Engineer: The target is a bacteriocin immunity protein from Lactiplantibacillus fabifermentans.

Target sequence: MRSEAKGIVRALYDDLSQAPVAGTADIMEVLGKVMQRLNDPDQSEVKIINRLAGYIAFTVFTNKIRFTKTQNLLVSQLMSAADNGLYQGNYGDKSWF

Starting minibinder: NSKEIEDMKEFLKIGEERLEDYEKDVEEEEDEEDEEADKELLRNARKFFRKFKKNIEKLEKQQ

This is the structural model for those sequences.
Amino acid sequence: MRSEAKGIVRALYDDLSQAPVAGTADIMEVLGKVMQRLNDPDQSEVKIINRLAGYIAFTVFTNKIRFTKTQNLLVSQLMSAADNGLYQGNYGDKSWF
Amino acid sequence: NSKEIEDMKEFLKIGEERLEDYEKDVEEEEDEEDEEADKELLRNARKFFRKFKKNIEKLEKQQ
């Protein structure tokens, strides 16, 4: 499951690069940083994915972002994958990444 | 710490309010394929925030 989350992040980044959506610049930046963090085996994938899912949820609904069908499915899968972390902090803060 | 828990509660409150607004927008969507994708996102987002709320409650009890 966790290795699948990395694939979802890559797929979402790639899809947004090819089919840009208004209001997603900050999400694109965060996705890029997450992909780099997930290449480091010392980084906690669970914590990173939980924070990413929270950040996307906050930003999507705050900025009223309307993804394409494919992007919605990827975001939905990512939120489902963010199942298991008890992590504290400001989930809307881009600088965590 | 208690500041981080307060930030998490604010995040949860905003998220739940925005999900409610998004649900109304989805009800107005007429494209069947887009509606199904929106409903799936809503389902998983609600699940995410329910788990997030439970995690806040656990952290408060550990305080």

Analyst: All structures and outcomes here are computed predictions, and none has been confirmed by experiment.

Engineer: What does F49E do to the binder?

Analyst: It is predicted to bind worse. Binder F49, in helix 2, only grazes target A57 and F61, yet the mutant cannot be placed reliably on the target. A charge is probably unwelcome beside that nonpolar patch.

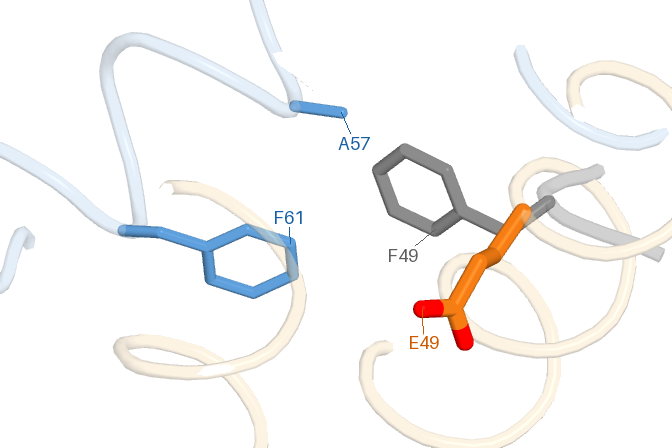
F49E near target A57 and F61, with the old side chain gray, the new one orange and target residues blue. Here and below, any dashes link polar atoms that lie close in one sampled model; only those that persist from model to model count as bonds in the text.

Engineer: And N44L, in the same helix?

Analyst: Predicted affinity falls. Binder N44 hydrogen-bonds to target S76, which a leucine side chain cannot do. With no dependable model of the mutant complex, though, the cause stays open.

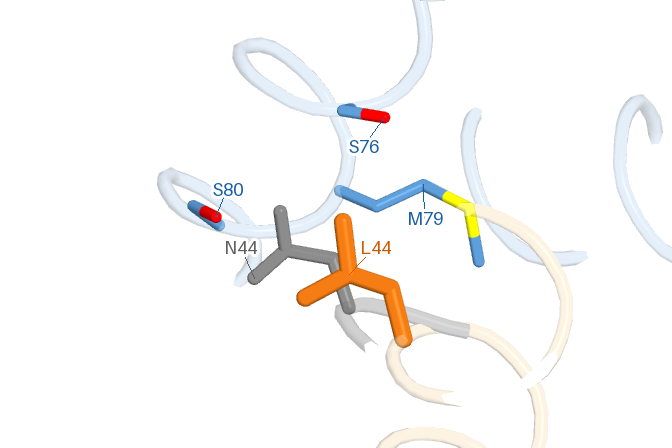
N44L with target S76, M79 and S80.

Engineer: What about M8R/D25E/K53L?

Analyst: The modelled interface deteriorates, and no clear binding arrangement emerges. Originally, binder M8 rests on target Q88, binder D25 skims target R66, and binder K53 has no lasting partner. Losing the methionine's packing may matter, but no replacement is isolated.

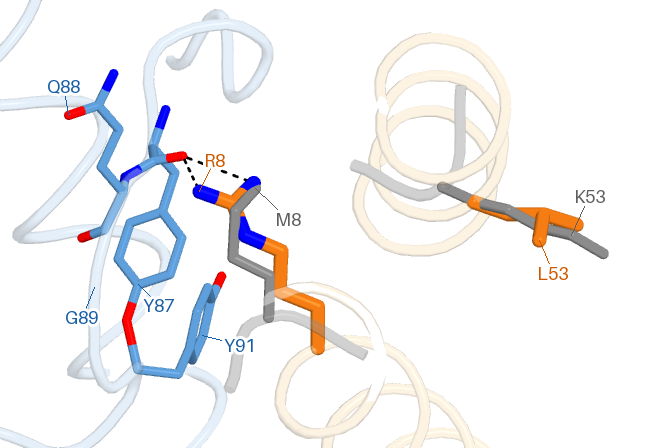
M8R and K53L with target Y87, Q88, G89 and Y91.

Engineer: How does E33R/N44Y fare?

Analyst: Predicted binding is about the same, so the starting sequence remains the working design. Binder R33 gives up a salt bridge to target K69 and hydrogen-bonds to the target's F67 backbone, close to its like-charged R66. Binder Y44 lies across target S76, M79 and S80, suggesting that the asparagine's hydrogen bond is replaceable.

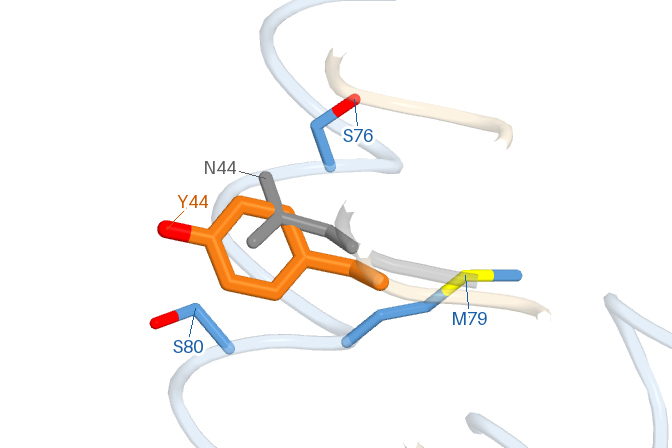
N44Y with target S76, M79 and S80.

Engineer: What happens with F11V/R18M/A37V?

Analyst: This mutant is predicted to bind worse. Binder F11, in helix 1, covers target G54, F58 and Y91, while binder R18 and A37 meet target F61 and K69 respectively. The mutant's placement is uncertain. Removing the aromatic ring is a plausible cause, though the other replacements may contribute.

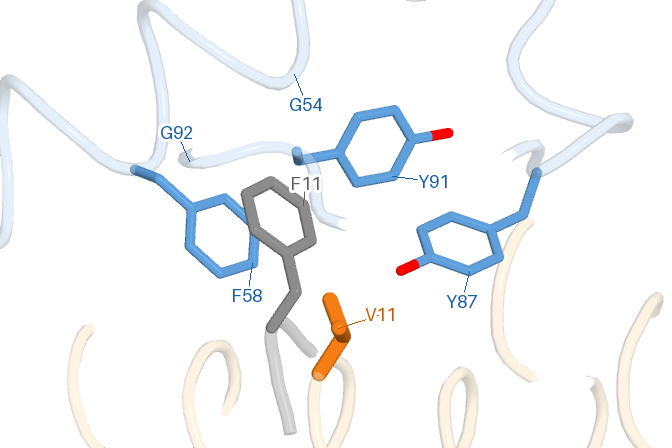
F11V with target G54, F58 and Y91.

Engineer: And K51R?

Analyst: Predicted affinity rises sharply, and this becomes the working design. Binder K51, in helix 2, has no stable contact, whereas arginine forms a salt bridge with target D83, hydrogen-bonds to its backbone and leans on target Y87. The flat, charged guanidinium group suits both acidic and aromatic partners, and engaging this target loop probably explains the gain.

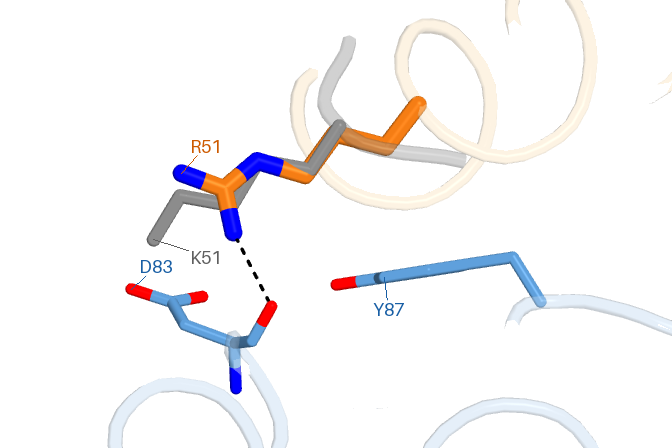
K51R with target D83 and Y87.

Engineer: What does G15T/R18A/D34Q do?

Analyst: The modelled interface improves greatly, and all three are carried forward. In binder helix 1, T15 only brushes target F58 and F61, as glycine does, while the small A18 keeps the contact with target F61 and adds target T62. In helix 2, previously unengaged position 34 now hydrogen-bonds to the target's F67 backbone. A closer fit or the new bond could help, but the credit cannot be divided.

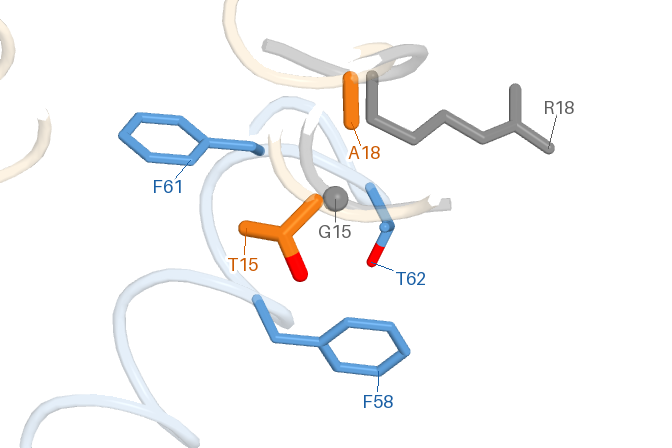
R18A and G15T with target F58, F61 and T62.

Engineer: What about Y22L, further along helix 1?

Analyst: It is predicted to bind far worse. Binder Y22 spreads over target V60, F61, K64, I65 and R66 and hydrogen-bonds to the I65 backbone. Leucine retains only target F61 and R66. Hydrophobicity alone seems insufficient without tyrosine's reach and hydroxyl.

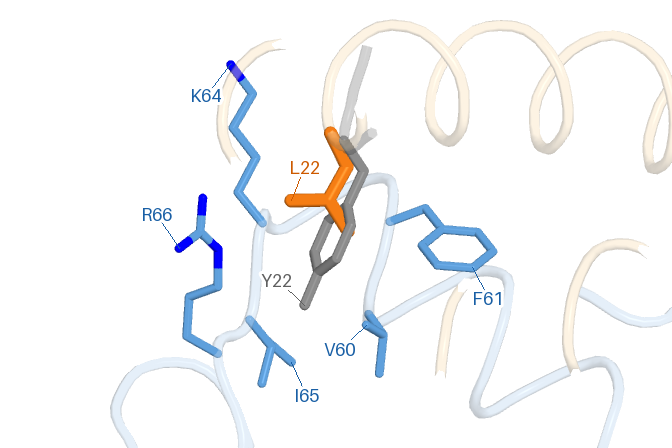
Y22L with target V60, F61, K64, I65 and R66.

Engineer: And F48I, in helix 2?

Analyst: Predicted affinity falls steeply. Binder F48 nestles against target A53, G54, A82 and Y87, whereas isoleucine meets target A53, M79 and N84. Binder F11 also loses touch with target G54. The small target residues probably leave a hollow that a flat ring fills better than a branched chain.

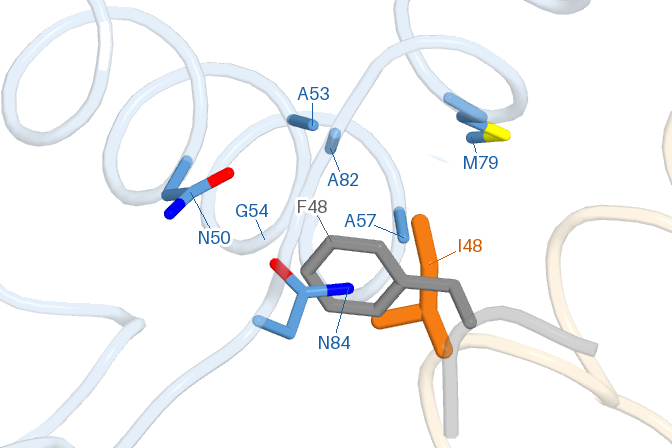
F48I with target A53, G54, M79, A82 and N84.

Engineer: How does F11Y/D38E compare?

Analyst: It is predicted to bind better and becomes the working design. Binder Y11 keeps the ring's contacts with target G54, F58, Y91 and G92 and adds a hydrogen bond to the G54 backbone. Binder E38 preserves the salt bridge to target R66 but loses a hydrogen bond to target N72. The added hydroxyl may be responsible, although the replacements arrive together.

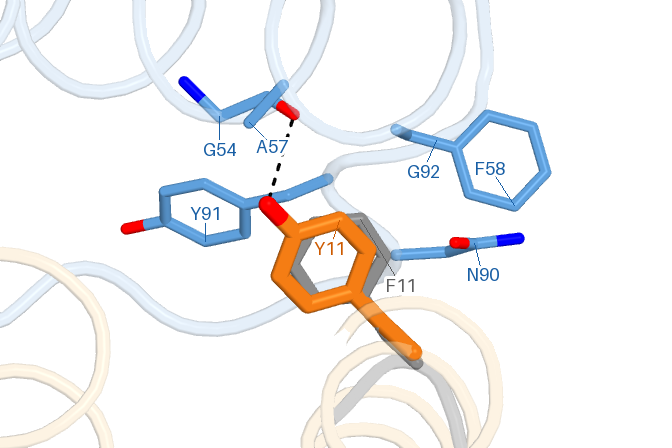
F11Y with target G54, F58, Y91 and G92.

Engineer: What does L41F change?

Analyst: Predicted affinity holds steady, so leucine stays. Binder L41, in helix 2, sits against target V75 and M79, and phenylalanine also reaches target V60 and F61. Losses elsewhere, including the salt bridge from binder D25 to target K64, may offset that extra packing.

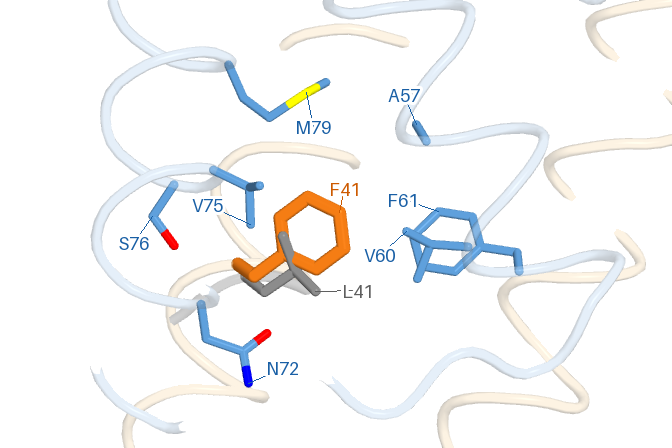
L41F with target V60, F61, V75 and M79.

Engineer: And the combination L41F/N55L?

Analyst: The modelled interface is no better or worse, and neither is kept. The ring again reaches target V60 and F61. Binder N55 hydrogen-bonds to the target's G85 backbone and contacts its L86, while leucine merely skirts that loop. That bond appears dispensable here.

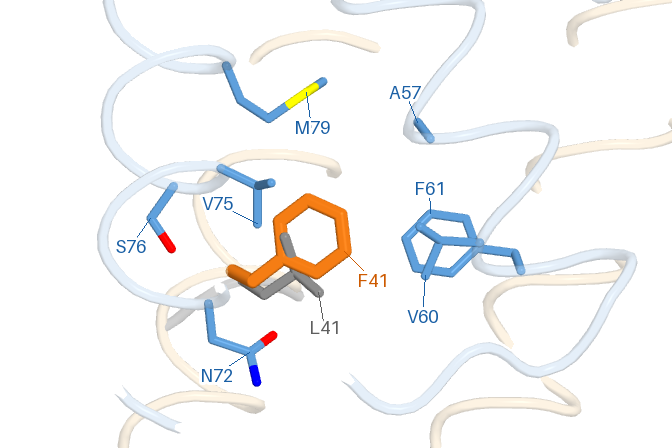
L41F with target V60, F61, V75 and M79.

Engineer: What about L41F/N44K/F52V?

Analyst: Predicted binding stays level, leaving the working design as it is. Binder F41 broadens its packing, and binder K44 retains target S76 while adding target M79 and a hydrogen bond to target S80. Binder position 52 trades target Y91 for Q88. Gains and losses may cancel.

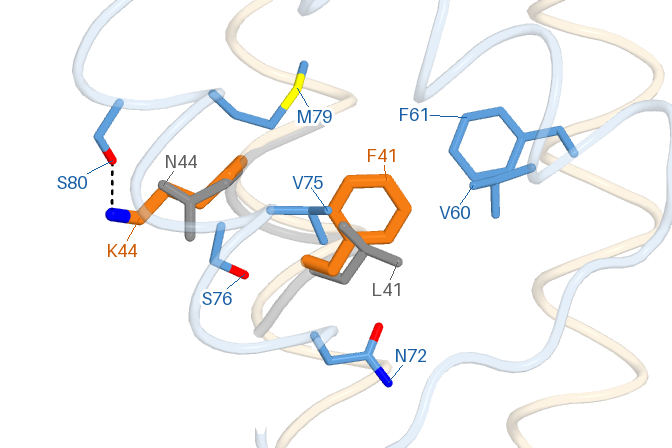
L41F and N44K with target F61, S76, M79 and S80.

Engineer: How does L19Y/R51K/N55H do?

Analyst: Predicted affinity is essentially unchanged, so none is adopted. Binder position 19 still touches target F61, and position 55 shifts from target G85 and L86 to Y87. In the working design, R51 now contacts only target N84, while the restored lysine pairs with target D83 and touches Y87 in the same loop. Lysine can apparently serve in this setting, so the contacts do not fully explain arginine's earlier advantage.

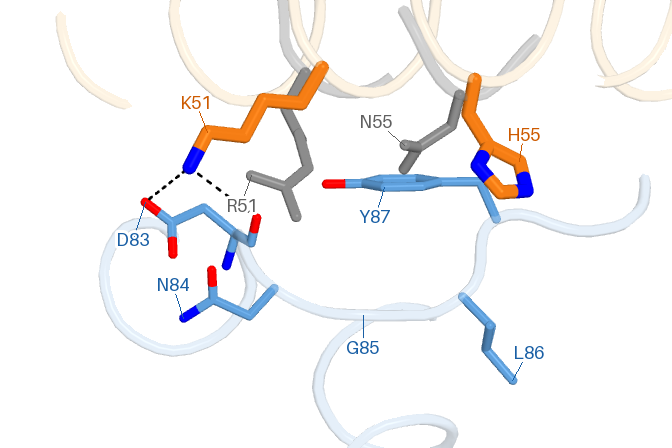
R51K and N55H with target D83, N84, G85, L86 and Y87.

Engineer: And Y22Q/E29Q?

Analyst: The modelled interface deteriorates severely. Binder Q22 keeps only target F61 from the tyrosine's broad footprint, and Q29, in the binder's connecting loop, loses the salt bridge to target R66. Given Y22L, losing the tyrosine could be enough, though the missing charge may add to it.

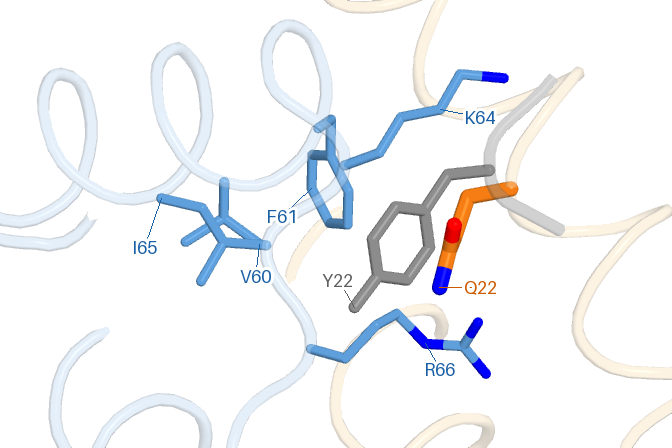
Y22Q with target V60, F61, K64, I65 and R66.

Engineer: What comes of Y11F/Q34D/L41F?

Analyst: It is predicted to bind about equally well and is not carried forward. Binder F11 keeps its packing but lacks the hydrogen bond to target G54. Binder D34 rests on target K69, without glutamine's bonds to the target's F67 and K69 backbone. Either these bonds matter little or the wider packing of binder F41 compensates.

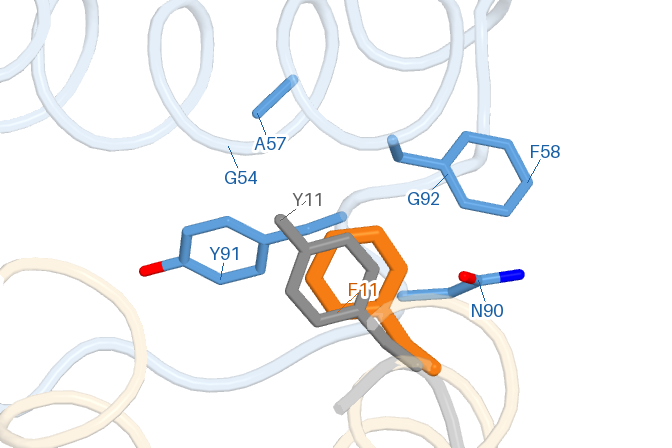
Y11F with target G54, F58, Y91 and G92.

Engineer: And A45V?

Analyst: There is no appreciable change in predicted affinity, so alanine stays. Binder A45, in helix 2, touches target F61 and M79. Valine adds target A57, but binder L41 loses target M79, suggesting that the extra bulk only redistributes packing.

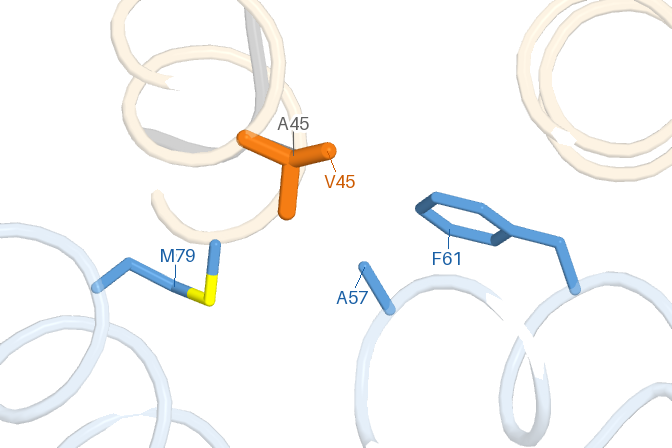
A45V with target A57, F61 and M79.

Engineer: Which design comes out best overall?

Analyst: The one carrying F11Y/G15T/R18A/D34Q/D38E/K51R, which is predicted to bind far better than the start and has a confidently modelled interface.

Final sequence: NSKEIEDMKEYLKITEEALEDYEKDVEEEEDEEQEEAEKELLRNARKFFRRFKKNIEKLEKQQ

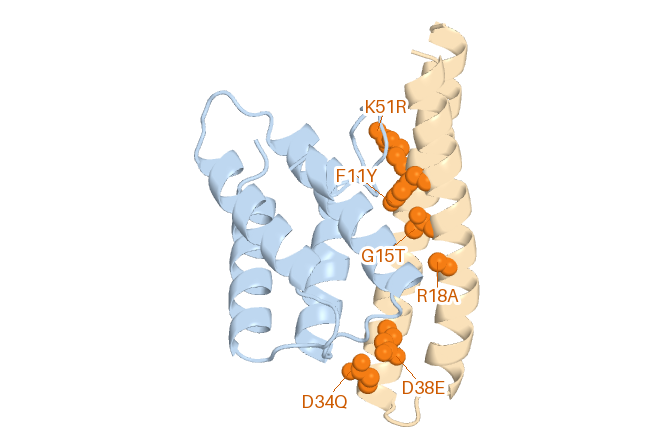
The final complex, with the target pale blue, the binder pale orange and side chains that differ from the start as orange spheres.

Engineer: So what does this target want from a binder?

Analyst: The predictions favor aromatic anchors on both helices. The clearest are binder Y22, against target V60, F61 and the K64 to R66 loop, and binder F48, over target A53, G54 and A82. Tyrosine or phenylalanine suits binder position 11, facing target G54, F58 and Y91, though that evidence comes from combined replacements.

Around these anchors, they favor a positive side chain at binder position 51 that engages the target's D83 to Y87 loop, with arginine best supported. Binder T15, A18 and Q34 help as a set, and acidic binder residues 29, 33 and 38 complement target R66 and K69. Extra bulk at binder position 41 or 45 brings no predicted gain. The binder replacements to avoid are smaller, nonaromatic side chains at 22 or 48, glutamate at 49 beside the nonpolar patch, and leucine at 44, where asparagine, tyrosine and lysine, each bearing a polar group, appear acceptable.